# Mutating a minibinder against peptidyl-prolyl cis-trans isomerase C

Target, bacterial peptidyl-prolyl cis-trans isomerase C: MRSIRVSHILLTTEELAVTIGDMLKEIDNRELLFRTFAKLAKKYSACGTRSKGGDLGFMEANTSAMELEDAARESPIGEVGGPVKSKFGYHLFIVTEEEQMGDTGIDGIYVGELR

Starting binder: NRRRNDDFEYIYYRLYRKLRRLFERRMKNFGKESGDDSSDKSRAKAAFLKRILQELMAAIMDVIREMQ

Predicted structure:
């Protein structure tokens, strides 16, 4: 069970989203990428989360566009994703944090070791 | 941290070169797909890509300055 924190930029045209997304994918320093993504979200995002640098927080079911949730759940941490089309527009996103709930409940002990 | 600042300035100019090559590739592909489109469409596409590149590089520079 993977819990994820996601930041996104909601853009109104496909061309803009593809162009920004392709350029962001060239940033290979993670801290620079996350900060630059947030700055672009503050300037360009059409979503109310723009004031938080695009930060959606840890995702809760049915609180974001379903297409964004589905794509983000399959995305590795730190990787620029999208554009993802929803009825709101085009989403660029990054998974910025992740937590594996089931693994922490086992305390790192393999089930076979208890046998 | 001076070594970290030098690394980010290297990253900045390397990114600029990568993004400029992306810009140039997009302009070539636009010309092929447009098939002798008017110079107005080509100028509008170039202006769009140039604006996005400029905005991204400005954001990157601002972030680098904040990290120093």

The site spans helical target residues from Glu15 to Tyr44, with a loop at Ile27 to Asn29. Two binder helices lie against it. All structures and binding outcomes here come from computational prediction, not measurement. Each step mutates the best design so far, called the incumbent.

## The rim and the loop

Binder Glu66 forms a salt bridge with target Lys39. Does E66D improve predicted binding? No, it stays about the same, and the incumbent remains. The shorter aspartate makes no steady contact, so this bridge seems dispensable.

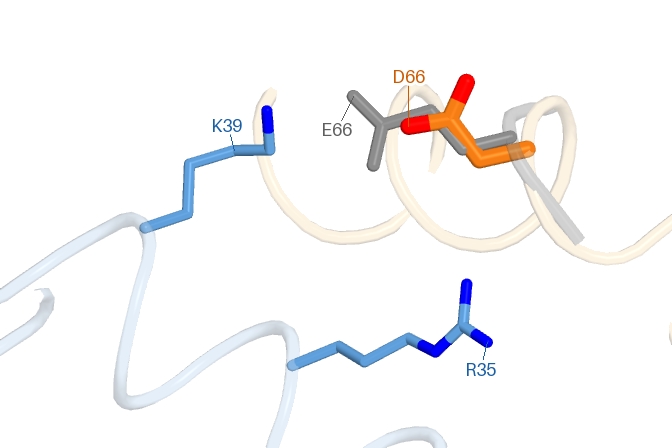
E66D beside target Arg35 and Lys39, with the old side chain gray, the new one orange and target residues blue. Here and below, any dashes link polar atoms that lie close in one sampled model; the text goes by what most predictions agree on, which may be fewer bonds.

Binder Ile11 grazes target Asn29 and Leu32. Is the I11H variant predicted to bind more tightly or more loosely? Far more loosely. Histidine finds no lasting contact, and binder Asp62 leaves target Lys39, although packing is gained elsewhere. Isoleucine's light touch may matter more than it appears to.

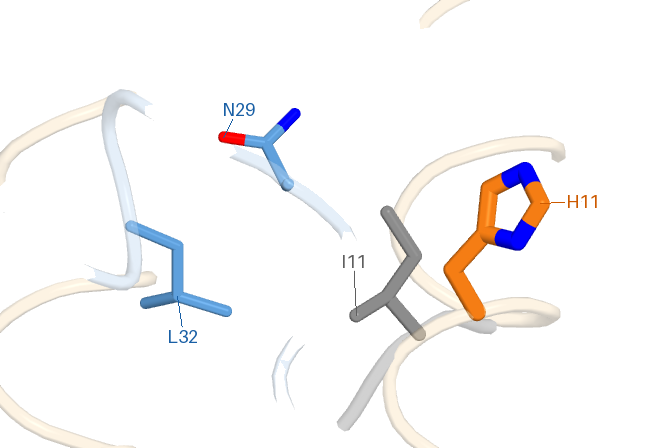
I11H beside target Asn29 and Leu32.

Binder Lys45 pairs with target Glu15. What happens to modelled affinity with K45R? It falls. Arginine keeps the salt bridge, while binder Glu55 shifts its packing from target Tyr44 to Lys43. These contacts do not clearly explain the loss.

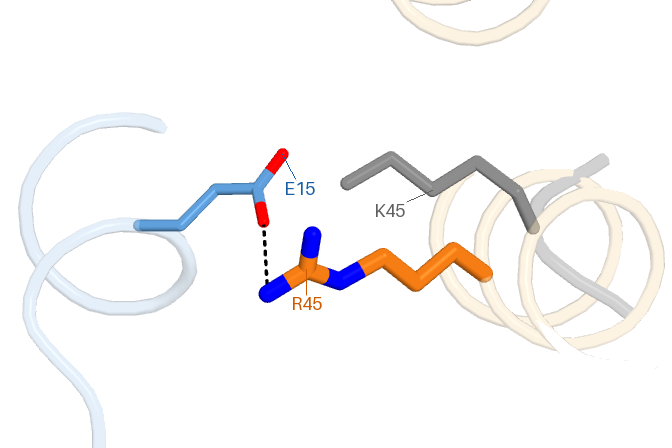
K45R near target Glu15, with the old binder laid onto the new pose.

I11A trims the binder side chain that brushes target Asn29 and Leu32. Is predicted binding up, down or flat? Sharply down. Alanine holds no steady contact, and binder Arg14 loses its bridge to target Asp28. As with histidine, losing touch with this patch may be the cost.

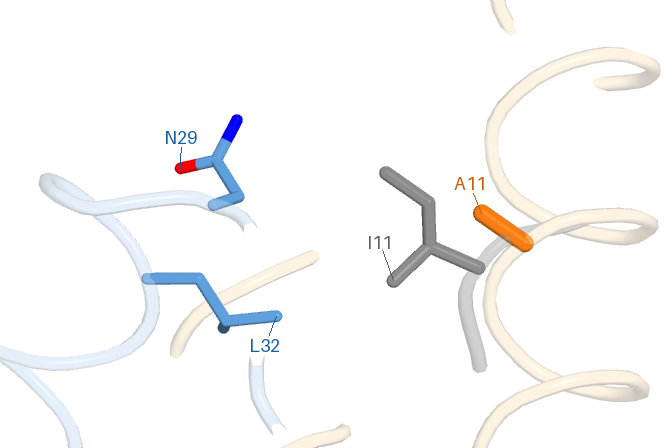
I11A beside target Asn29 and Leu32.

Binder Met67 rests against target Glu31 and Arg35. Is M67Y predicted to bind worse than the incumbent? Yes, much worse. Tyrosine hydrogen-bonds to Glu31 but gives up methionine's packing. A rigid ring probably fits these long side chains less well than a flexible chain does.

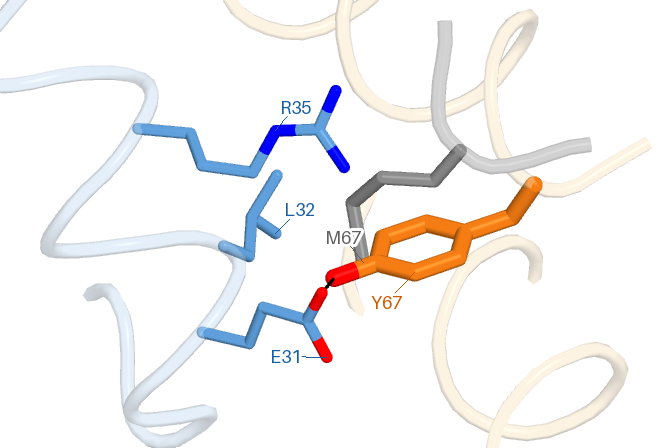
M67Y among target Glu31, Leu32 and Arg35.

M67H puts a smaller ring in place of that methionine. Does computed binding go down? Yes, a long way. Histidine lies against target Glu31 alone. Both rings lose target Arg35, which suggests that this packing is valuable.

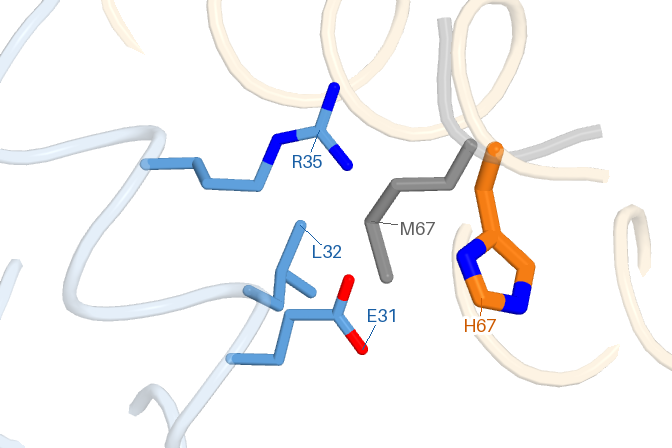
M67H among target Glu31, Leu32 and Arg35.

Binder Arg26 hydrogen-bonds to target Thr19 and forms a salt bridge with Asp22. Does R26W strengthen predicted binding? No, it weakens it. Tryptophan settles against target Thr19 and Met23, but that packing apparently cannot repay the lost polar interactions.

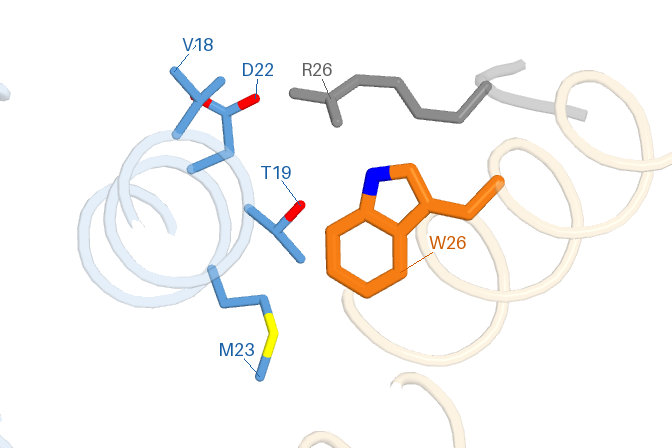
R26W near target Thr19, Asp22 and Met23.

I11E brings a charge to where binder Ile11 skims target Asn29 and Leu32. Is modelled binding tighter or looser? Neither; it is about equal, and isoleucine stays. Glutamate hydrogen-bonds to the target backbone at Asp28 and Asn29 and leans on Leu32. Unlike histidine or alanine, it keeps hold of the patch, though repulsion from Asp28 may cancel any gain.

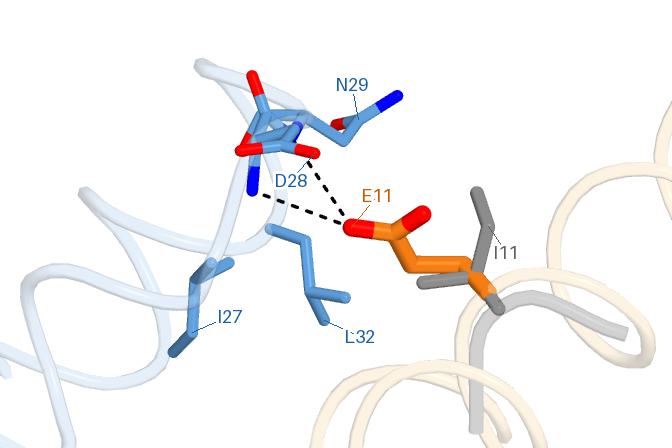
I11E beside target Ile27, Asp28, Asn29 and Leu32.

E66N removes the binder charge that pairs with target Lys39. What happens to predicted affinity? It falls. Asparagine only brushes target Arg35, while binder Asp62 takes up a bridge to Lys39. Since aspartate is tolerated without a bridge, negative charge near these basic residues may count for more than a particular pairing.

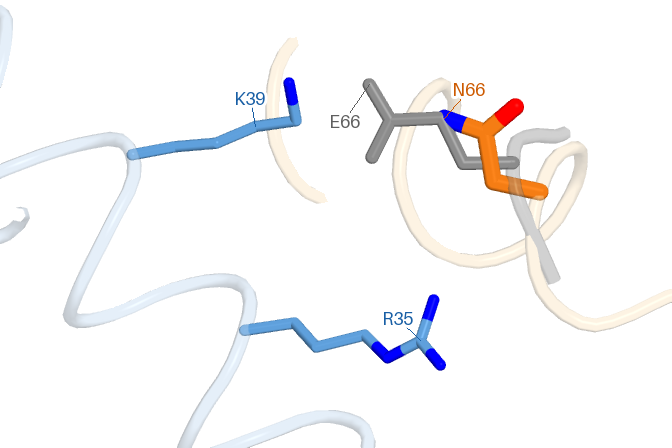
E66N beside target Arg35 and Lys39.

## The hydrophobic face under the second helix

Binder Leu56 sits against target Met23. Is L56Y expected to bind worse than the incumbent? Yes, worse. Tyrosine contacts target Met23, Leu24 and Leu40 and hydrogen-bonds to the Met23 backbone, but binder Glu55 loses target Lys43 and Tyr44. The larger ring may gain its contacts at its neighbour's expense.

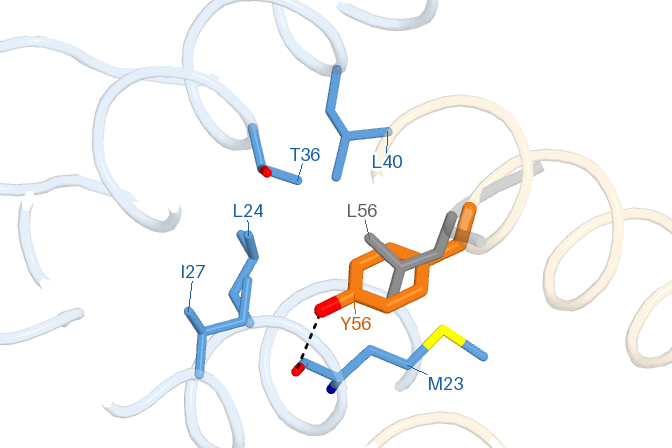
L56Y among target Met23, Leu24 and Leu40.

Binder Glu55 bridges to target Lys43 and lies against Tyr44. Does predicted binding go down after E55I? No, it goes up, and this variant becomes the incumbent. Isoleucine gives up the bridge and keeps the Tyr44 packing. A nonpolar side chain probably suits the aromatic ring better and avoids the cost of stripping water from a carboxylate.

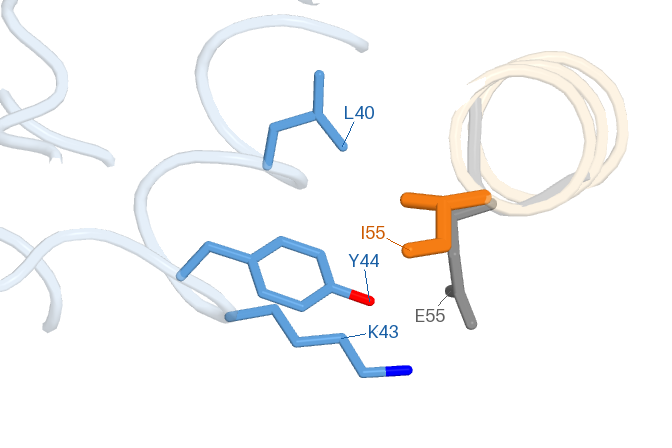
E55I near target Leu40, Lys43 and Tyr44.

In the new incumbent, binder Ala59 only just reaches target Thr36, Lys39 and Leu40. Does A59I improve computed binding? No, it stays about level, so alanine remains. Isoleucine presses against those residues, but binder Ile60 loses target Ile27 and binder Asp62 loses target Lys39. Gains and losses appear to balance.

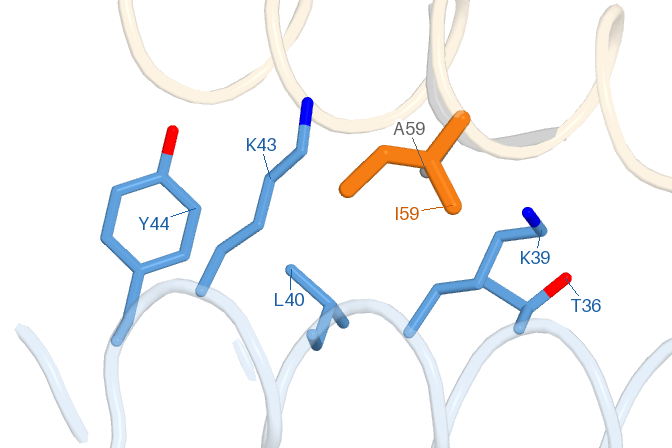
A59I among target Thr36, Lys39 and Leu40.

Binder Phe48 covers target Glu15, Leu16 and Thr19. Is F48R predicted to bind more tightly or more loosely? Much more loosely. Arginine trades all that packing for a salt bridge with Glu15, probably a poor substitute for a broad nonpolar ring.

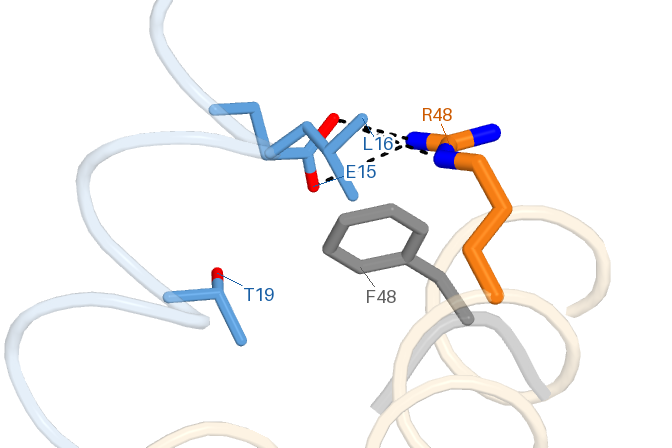
F48R beside target Glu15, Leu16 and Thr19.

## Where the first helix meets the loop

Binder Leu15 nestles against target Glu26 and Ile27. What happens to modelled affinity with L15Q? It rises, making L15Q/E55I the incumbent. Glutamine hydrogen-bonds to target Asp28 and the Glu26 backbone while packing against Ile27 and Leu32. Elsewhere, binder Arg25 bridges to target Glu26, and binder Ile52 and Leu56 reach target Ile20 and Leu24, respectively. The amide plausibly satisfies polar groups exposed where the target helix ends.

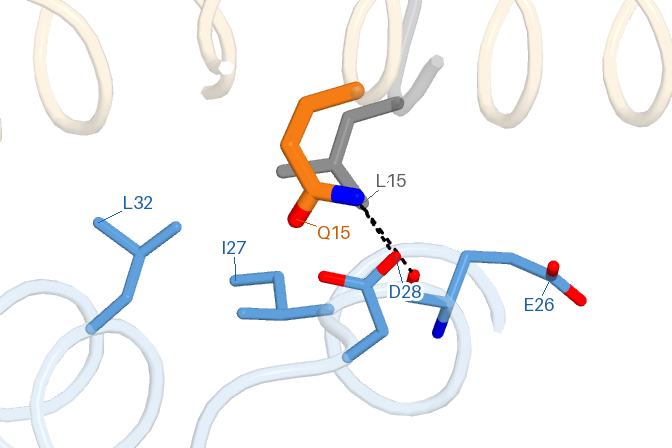
L15Q among target Glu26, Ile27, Asp28 and Leu32.

## Along the second helix

Binder Ala59 now rests on target Leu40. Is predicted binding up, down or flat after A59D? Far down. Aspartate keeps that contact, bridges to target Lys43 and hydrogen-bonds to Tyr44. Contacts shift elsewhere too, with binder Leu19 and Arg25 losing their hold on target Glu26. Since alanine and isoleucine are both tolerated, partly burying a charge beside Leu40 is a likely penalty.

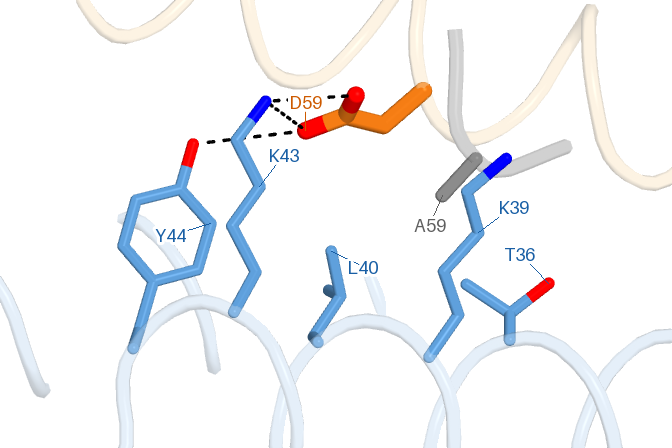
A59D near target Leu40, Lys43 and Tyr44.

Binder Phe48 still lies across target Glu15, Leu16 and Thr19. With L15Q in place, does F48R lower predicted binding? Yes, steeply. Arginine again swaps the packing for a bridge to Glu15, and this time binder Lys45 loses its own bridge to that residue. A large loss in both backgrounds points to the ring's packing as the missing ingredient.

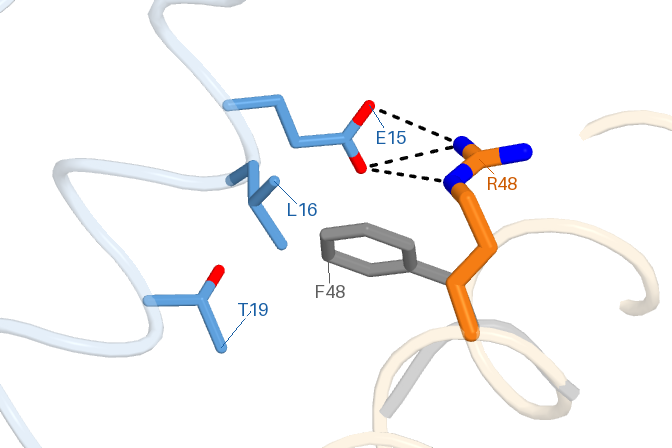
F48R near target Glu15, Leu16 and Thr19.

## The whole interface

The best design is L15Q/E55I, which is predicted to bind better than the start and has a confidently modelled interface.

Final binder: NRRRNDDFEYIYYRQYRKLRRLFERRMKNFGKESGDDSSDKSRAKAAFLKRILQILMAAIMDVIREMQ

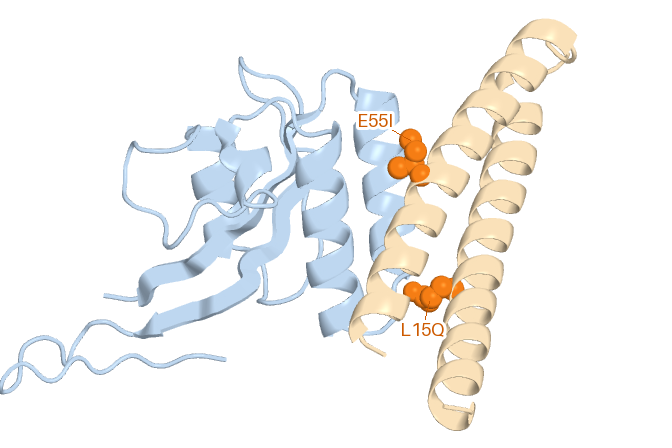
The final complex, with the target pale blue, the binder pale orange and the L15Q/E55I side chains as orange spheres.

The predictions favor a nonpolar strip along the binder's second helix. Binder Phe48 covers target Leu16 and Thr19, binder Ile55 meets target Tyr44, and the binder's flexible Met67 lies along target Glu31 and Arg35. Binder position 56 prefers leucine to tyrosine, and position 59 accepts alanine or isoleucine. Binder Ile52, Ile60 and Val63 complete the strip, though no mutation tests them.

Around that strip, the predictions favor polar partners on the binder: glutamine at 15 for the target loop, arginine at 26 for target Asp22, lysine at 45 for target Glu15, and an acid at 66 near target Arg35 and Lys39. Position 11 does best with a side chain that stays in touch with the loop, such as isoleucine or glutamate. The predictions argue against histidine or alanine at 11, tryptophan at 26, tyrosine or histidine at 67, and arginine at 48 or aspartate at 59, even though those charges form new salt bridges.